Nanobody variants against phosphoserine phosphatase 1

This site on phosphoserine phosphatase 1 mixes small hydrophobic side chains with acidic and amide groups, spread over helix, strand and loop. A binder has to cover the nonpolar patches while leaving the polar groups among them either hydrogen bonded or open to water. All structures and binding outcomes here come from computation, and none has been measured.

Target sequence: MTEKSARTTILLVRHGECRGNIEGLFRGRSDFSLNETGLRQAREVASELAPMRPEVVLTSPLQRAAQTAAATAEACGVDVKVEEGFNNISLGRWEGQPKKEIARDCPEEWRLWLESPELLRLEGAETLDSVMERSKAALDRAAREHEGGCFAVATHRAVIKPLLAGCIGIRAPYFWRLHMDTASYSVLYFNAVQGYSIYSLNRTGHLADFSTEWE

Starting nanobody: QVQLQESGGGLVQAGGSLRLSCTTSGFTSSNYVDSWFRQAPGEEREFVGEIDIKSGSTRYADSVKGRFTISRDNAKNTFYLQMNSLKTEDTAVYYCARGVSGVDLSRPETYWPWGQGTQVTVSS

Folding the sequences together gives this model.
């Protein structure tokens, strides 16, 4: 006998554009704010999500994510809350550095980034497995707290990709097989019997423009 | 939608006092800080002070510490800036703004939304 459980709707939002995106920098925990394009993108995603009536908007503590979250929370008339589990990956010495310089100066680690970032181990940095674990724990908690409802999460591509892999059991490699553009959103469902399912990924139809990153 | 509206600005002589109000319409939350900024002609917006809605904790810019006091009336969804011992250097447009508690709020661009501003002029 199958028991039905309430369906929870989860809106995963990648933050809008920041200077680090357009200048080709590694970002990690570097605390970039949205640029003018990113602020417009935050308003565009807010307008897109408001009809879905999220009950709360959870956010990474980093400014670019919080600014994106605040726009949606205001449009919906709901709380915004910082959730540390959705913080970006720590990248150690790569934070703030141009990707071209890392490619030149650290060619073996750069090769792993391009080919198998799930295997990359940088001194002082997190791994994608660590991000998967902490972000999944945060999402599980939020899904239980908002059972049968809807909530949004504003975070980073390096969080969303391992989180999705953890939610539906995708094994490495996954990082470059998923795509998350700035201010895009993805829709997940959750119920206690079947777990997570992906309804849609990387929705960008609400955006006048967005940043696509291939590396 | 949440909107912030300042009131109480005007002309005052140096050494005088003035109280600004900022009324919030729409949804509010204990997970915000409510803040005052000011902008003099030709200058960037400058932090004045803020109050954390949940804890009631306040902090102030060094330039106004001891002279300005922020308080909040939760029943009216209104917070205040009491300005005492005013100086001509305090002449500016004063804005209220909201920030997310738990985020690094050291820069004005992390605050959203903003009020439209109210003029304070301190004459010598």
């Amino acid at each position: 006998m199958t028991e039905k459980s309430a369906r929870t709707t989860i809106l995963l939002v990648r933050h809008g554009e920041c200077r680090g995106n357009i200048e080709g920098l590694f970002r990690g925990r570097s605390d970039f704010s949205l640029n003018e394009t990113g602020l417009r993108q935050a308003r565009e995603v807010a307008s897109e999500l408001a009809p879905m009536r999220p009950e709360v908007v959870l956010t990474s503590p980093l400014q670019r994510a919080a600014q994106t979250a605040a726009a949606t929370a205001e449009a919906c008339g709901v709380d915004v809350k910082v959730e540390e589990g959705f913080n970006n990956i720590s990248l150690g010495r790569w934070e703030g550095q141009p990707k071209k310089e890392i490619a030149r100066d650290c060619p073996e680690e750069w090769r792993l980034w391009l080919e198998s970032p799930e295997l990359l181990r940088l001194e002082g940095a997190e791994t994608l497995d660590s991000v998967m674990e902490r972000s999944k724990a945060a999402l599980d908690r939020a899904a239980r707290e908002h059972e049968g409802g809807c909530f949004a999460v504003a975070t980073h591509r390096a969080v969303i990709k391992p989180l999705l892999a953890g939610c539906i059991g995708i094994r490495a490699p996954y990082f470059w097989r998923l795509h998350m553009d700035t201010a895009s959103y993805s829709v997940l469902y959750f119920n206690a019997v079947q777990g997570y399912s992906i309804y849609s990924l990387n929705r960008t139809g609400h955006l006048a423009d967005f940043s696509t990153e291939w590396e | 939608q949440v909107q912030l509206q300042e009131s109480g600005g005007g002309l005052v002589q140096a050494g005088g006092s003035l109280r600004l109000s900022c009324t919030t319409s729409g949804f509010t939350s204990s997970n915000y800080v409510d803040s005052w900024f000011r902008q003099a002609p030709g200058e960037e917006r400058e932090f004045v002070g803020e109050i954390d809605i949940k804890s009631g904790s306040t902090r102030y810019a060094d330039s106004v510490k001891g002279r300005f006091t922020i308080s909040r009336d939760n029943a009216k969804n209104t917070f205040y800036l009491q300005m005492n011992s005013l100086k001509t250097e305090d002449t500016a447009v004063y804005y209220c703004a909201r920030g997310v508690s738990g985020v690094d709020l050291s820069r004005p661009e992390t605050y959203w939304p903003w009020g439209q501003g109210t003029q304070v002029t301190v004459s010598s």

Numbering runs sequentially along each chain and follows no antibody scheme. Every replacement is in the binder, and each design is compared with its parent, the best design up to that point.

Asp104Pro, in CDR3, makes predicted affinity much lower. In the parent, Asp104 lies near the like charge of target Asp31, and its backbone hydrogen bonds to target Gln63. With proline, the binder has no reliable placement. Any relief from charge repulsion seems outweighed, perhaps because the loop's shape depends on the aspartate.

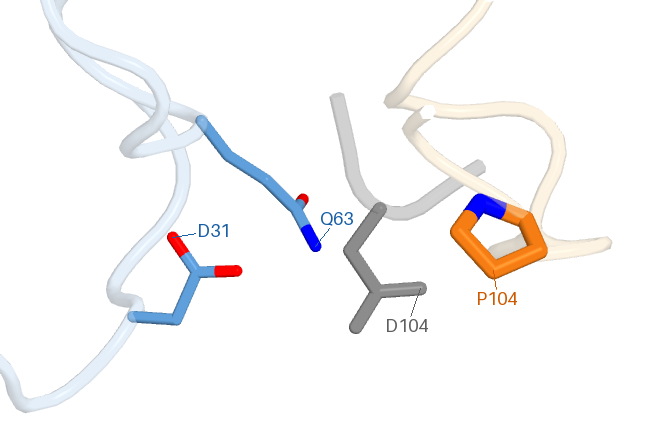
Asp104Pro is overlaid on the parent's pose, with the old side chain gray, the new one orange, and target Asp31 and Gln63 blue. The close-ups each come from a single predicted structure, whose polar contacts are dashed; the text goes by what most predictions agree on, which may be fewer bonds.

Ser101Val, also in CDR3, makes predicted affinity much higher, and this design becomes the parent. Both side chains only graze target Val82. The new contacts appear in CDR1, where binder Ser29 hydrogen bonds to the backbone of target Val80, and binder Ser30 bonds to target Asp79 through both backbone and side chain. The benefit may therefore be indirect, arising from how the loops sit.

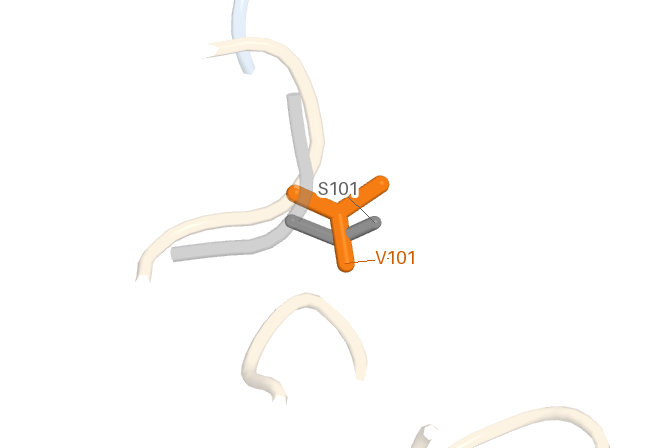
Ser101Val is shown with no target residue close enough to draw.

With Val101Lys, predicted affinity decreases sharply. Lysine touches target Val82 as lightly as valine does. Binder Val100 gains packing on target Val80, but the bond from Ser29 to that residue's backbone goes, as does the side-chain bond from Ser30 to target Asp79. These CDR1 losses may account for the drop.

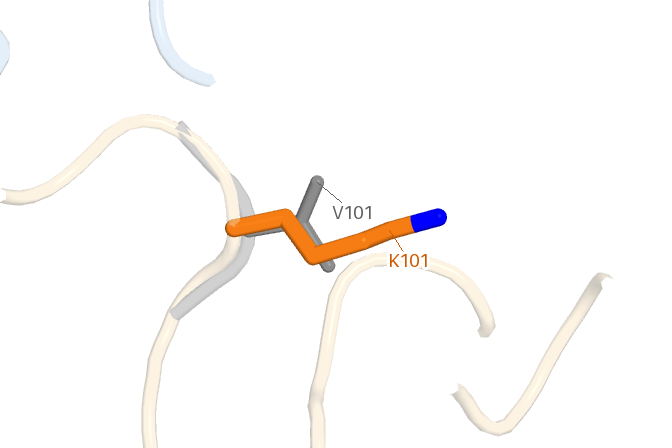
Val101Lys appears without any nearby target residue.

Tyr32Phe, in CDR1, gives far lower predicted affinity. The ring still rests on target Val80, but without the hydroxyl it cannot hydrogen bond to target Glu74. Binder Ser29 and Ser30 also lose bonds to target Val80 and Asp79, and new contacts from binder Phe27, Asn31 and Val100 apparently do not compensate.

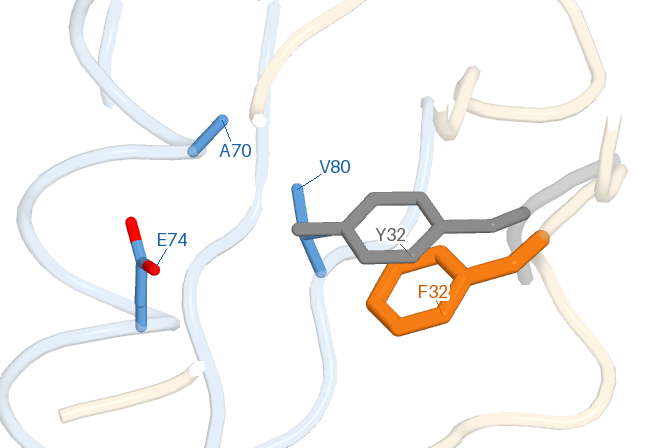
Tyr32Phe is shown with target Ala70, Glu74 and Val80.

For Trp112Asn, in CDR3, predicted affinity is much lower. The broad indole lies against Gln67 and Ala70 on the target helix, whereas asparagine scarcely reaches Gln67. Uncovering this surface is the likely cost, along with the lost bond from binder Ser29 to the backbone of target Val80.

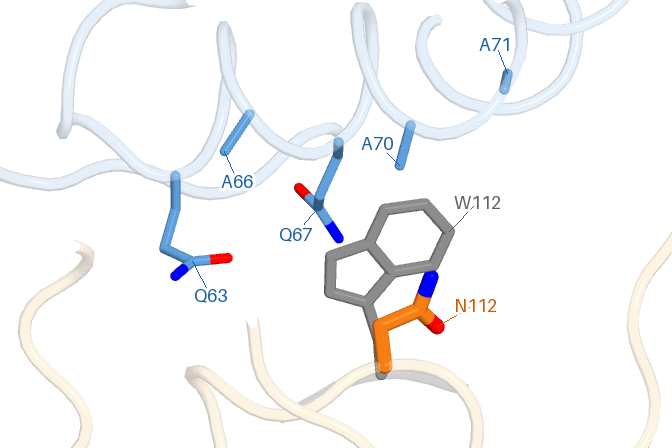
Trp112Asn faces target Gln63, Ala66, Gln67, Ala70 and Ala71.

The CDR1 replacement Ser30Asp greatly decreases predicted affinity. Serine hydrogen bonds to target Asp79, while aspartate keeps no stable contact, plausibly because the two carboxylates repel. Neighbouring contacts rearrange: binder Phe27, Tyr32 and Val100 gain some, but Val2 leaves target Glu74 and Ser29 stops packing against target Asp79.

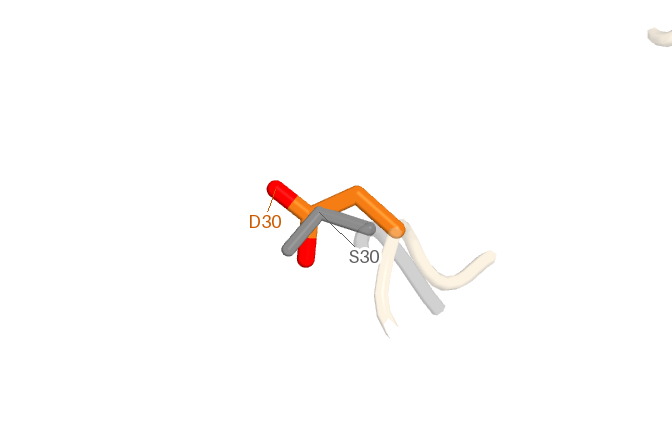
Ser30Asp is shown with the parent overlaid on the new pose and no target residue in range.

Phe27His, in CDR1, leaves predicted affinity essentially unchanged, so the parent stays. Like phenylalanine, histidine covers target Gly77 and Val78. It also reaches target Glu74 and hydrogen bonds to the Val78 backbone. The cost of taking a more polar ring out of water may cancel these additions.

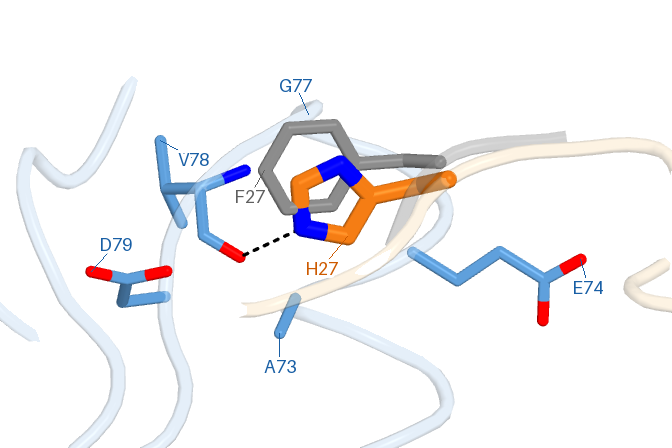
Phe27His is drawn beside target Glu74, Gly77, Val78 and Asp79.

With Ser29Phe, in the same loop, predicted affinity is far lower. Serine's hydrogen bonds to target Asp79 and the Val80 backbone give way to ring contacts with target Glu74, Gly77, Val78 and Asp79. Binder Phe27 meanwhile loses its hold on Gly77 and Val78, so the new ring seems to displace an existing one while sacrificing polar bonds.

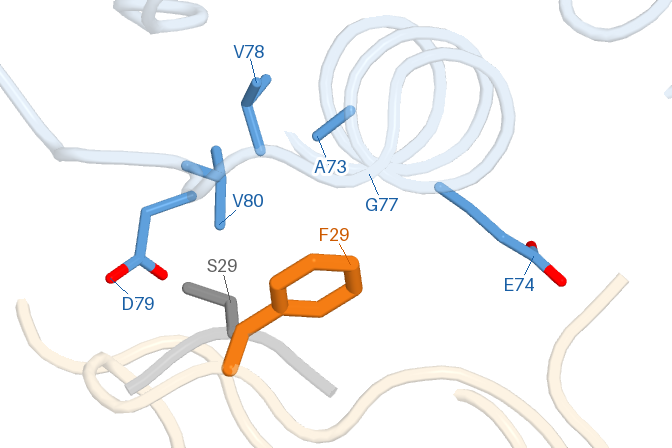
Ser29Phe appears with target Glu74 and the stretch from Gly77 to Val80.

Tyr32Ala brings a large decrease in predicted affinity. Alanine keeps neither the bond to target Glu74 nor the packing on target Val80, and the binder shifts. Its Val100, Val103 and Arg107 find new contacts, while Val2 and Phe27 lose theirs. This suggests that tyrosine helps position the whole interface.

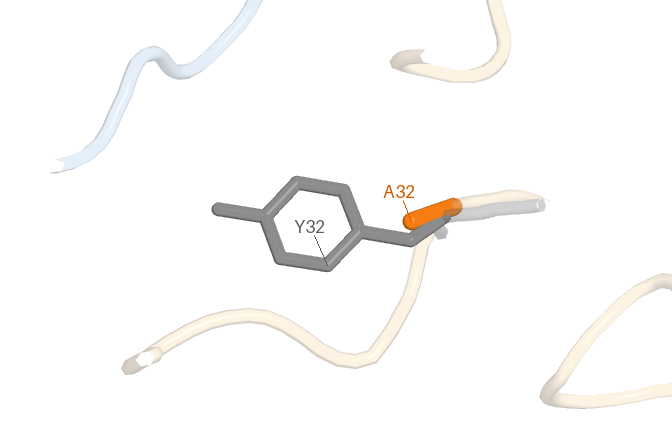
Tyr32Ala is shown with the parent laid onto the new pose and no target residue near enough to draw.

With Val100Leu, in CDR3, predicted affinity increases, and the replacement is carried forward alongside Val101. Valine only brushes target Val80 and Val82, whereas leucine, longer by one carbon, packs against both. Better coverage of this hydrophobic strand surface probably outweighs the loss of the side-chain bond from binder Ser30 to target Asp79.

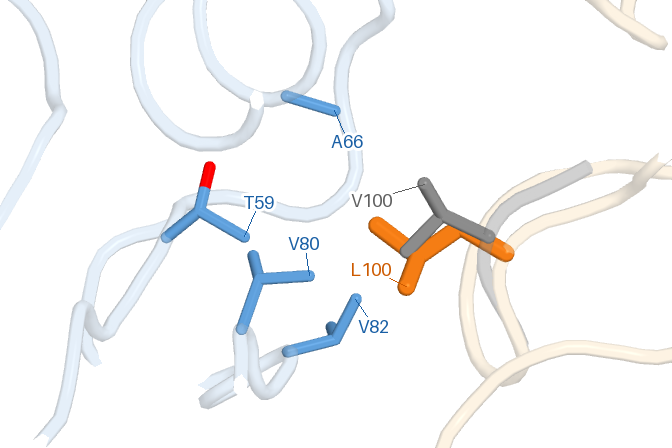
Val100Leu is shown with target Thr59, Ala66, Val80 and Val82.

Trp112Asn, repeated on this parent, gives lower predicted affinity. Here tryptophan hydrogen bonds to target Gln63 as well as covering Gln67 and Ala70, and asparagine makes no lasting contact. The backbone bond from binder Thr110 to Gln63 also disappears. In both parents, the large ring appears to hold CDR3 against the helix.

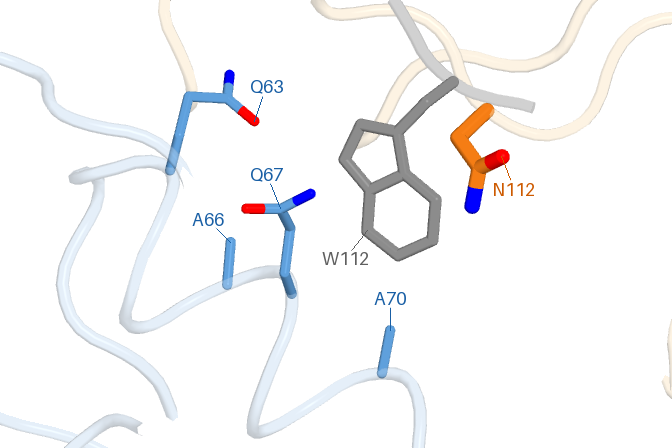
Trp112Asn is drawn beside target Gln63, Ala66, Gln67 and Ala70.

For Ser29Thr, predicted affinity decreases. Threonine still touches target Asp79, but despite keeping a hydroxyl it loses the hydrogen bonds to that residue and to the backbone of target Val80. Its extra methyl group may prevent the geometry those bonds require.

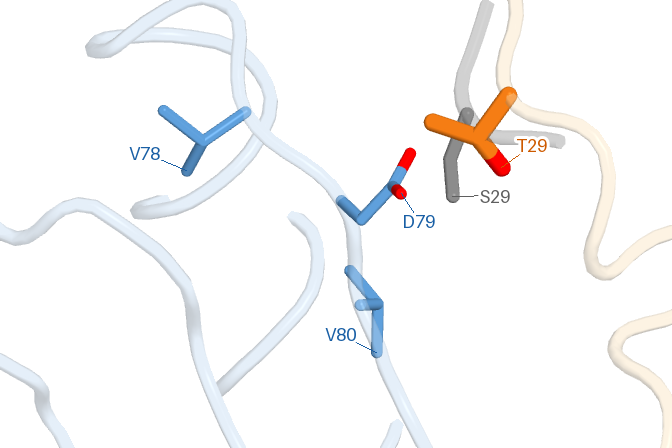
Ser29Thr appears with target Val78, Asp79 and Val80.

Thr110Ile, in CDR3, makes predicted affinity much lower. Threonine sits against target Gln63 and bonds to it through the binder backbone, while the isoleucine design has no dependable pose. A larger, wholly nonpolar side chain may fit poorly at this polar spot.

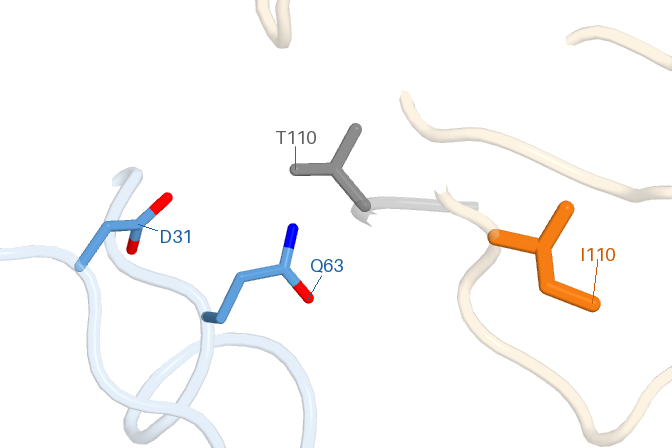
Thr110Ile is overlaid on the parent's pose beside target Asp31 and Gln63.

With Tyr32Ile, predicted affinity decreases steeply. Tyrosine rests on target Val80 in this parent, and with isoleucine the complex cannot be modelled with confidence. Taken with phenylalanine and alanine, this suggests that hydrophobicity alone is insufficient and that both ring and hydroxyl matter, although this parent shows no bond from Tyr32 to target Glu74.

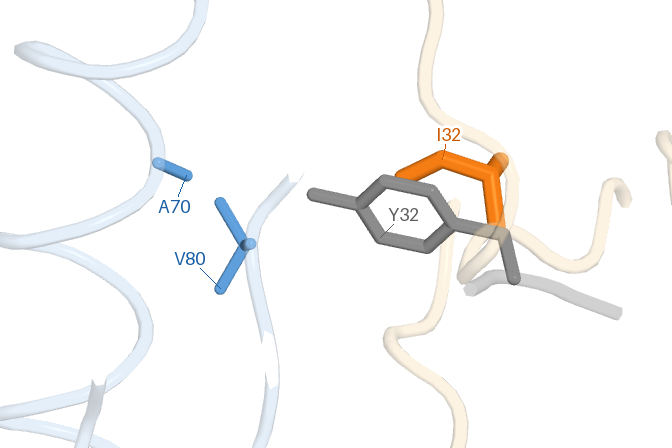
Tyr32Ile is shown with target Ala70 and Val80.

Thr110Ser gives higher predicted affinity and joins Leu100 and Val101 in the parent. The backbone bond to target Gln63 remains, while the packing against it is lost. That packing seems dispensable, and removing the methyl branch may let the loop settle more comfortably.

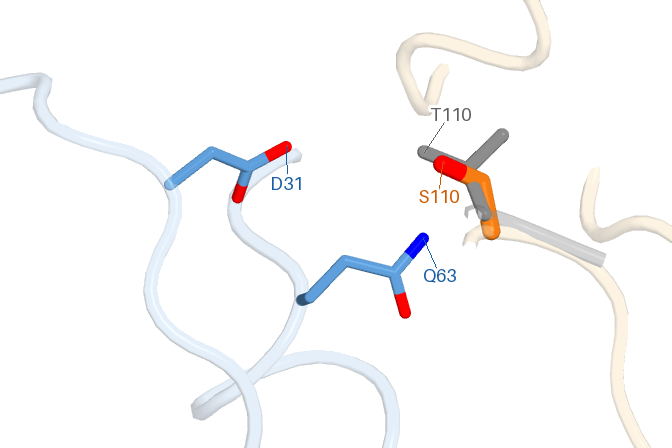
Thr110Ser is drawn beside target Asp31 and Gln63.

For Ser110Val, predicted affinity is far lower. Valine keeps the backbone bond to target Gln63 and restores packing there. Binder Arg107 gains a salt bridge to target Asp31, and binder Asp104 is no longer close to that charge, but Trp112 loses contact with target Ala66. These mostly attractive changes explain the result poorly, though the series at position 110 points to a preference for a small, polar side chain.

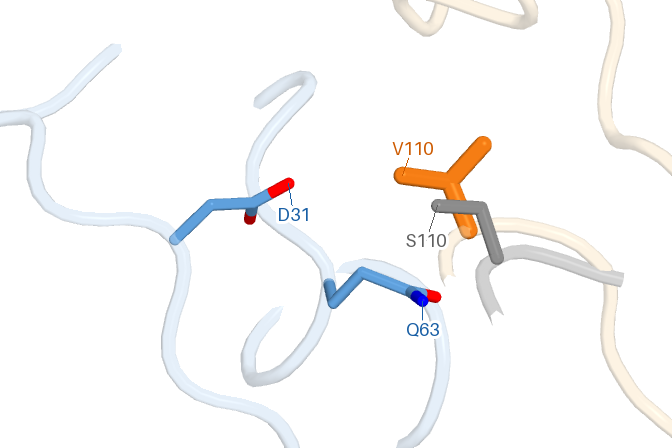
Ser110Val appears with target Asp31 and Gln63.

Val101Lys, tried on the current parent, leaves predicted affinity about the same, and valine is retained. Either residue merely skims target Val82, and this time no CDR1 bonds are lost. The earlier penalty therefore seems to depend on the surrounding sequence.

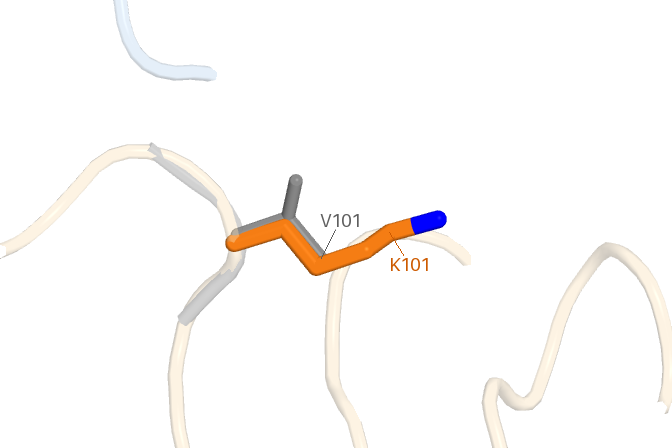
Val101Lys is shown with no target residue within drawing range.

Asp104Ser causes a large decrease in predicted affinity. It removes the negative charge near target Asp31, yet leaves the binder without a credible pose, as proline does. The interface contacts do not explain this, and a role for aspartate in shaping CDR3 remains an inference.

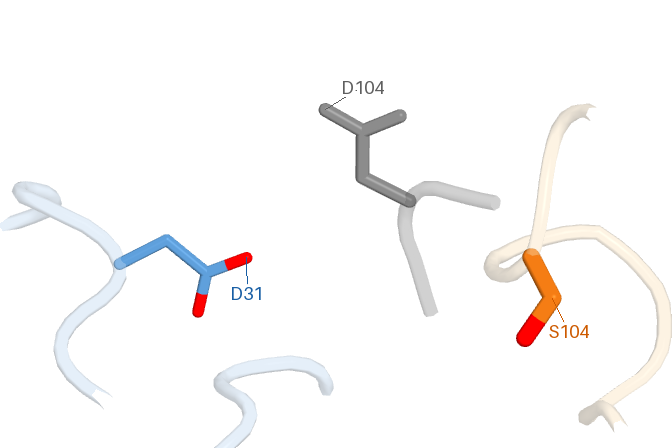
Asp104Ser is overlaid on the parent's pose next to target Asp31.

The best design overall is Val100Leu + Ser101Val + Thr110Ser. Its predicted affinity is much higher than that of the starting nanobody, and its interface is modelled with confidence.

Final sequence: QVQLQESGGGLVQAGGSLRLSCTTSGFTSSNYVDSWFRQAPGEEREFVGEIDIKSGSTRYADSVKGRFTISRDNAKNTFYLQMNSLKTEDTAVYYCARGLVGVDLSRPESYWPWGQGTQVTVSS

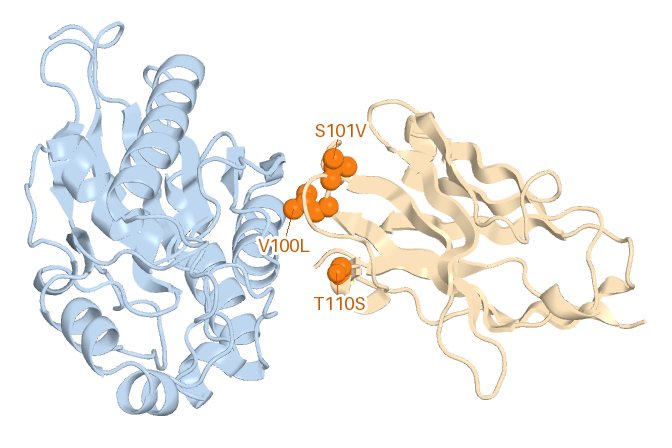
The whole final complex shows the target in pale blue and the binder in pale orange, with the side chains that differ from the start as orange spheres.

The predictions favor a binder that pairs hydrogen bonds with nonpolar cover along target residues 77 to 82. In CDR1, Ser29, Ser30 and Asn31 bond to target Asp79 or the Val80 backbone, a ring at position 27, either phenylalanine or histidine, covers target Gly77 and Val78, and Tyr32 lies on Val80. In CDR3, Leu100 has the reach for target Val80 and Val82, and valine is preferred to serine at 101 despite little direct contact. On the target helix, the favored arrangement is Trp112 across Ala66, Gln67 and Ala70, with both Trp112 and the backbone of a small Ser110 bonding to Gln63.

The predictions disfavor added bulk at binder position 29, an acid at 30, loss of tyrosine at 32, branched hydrophobic residues at 110 and a small amide at 112, while lysine at 101 is tolerated in only one of the two backgrounds. They also favor keeping Asp104, even though it sits beside a negative charge on the target.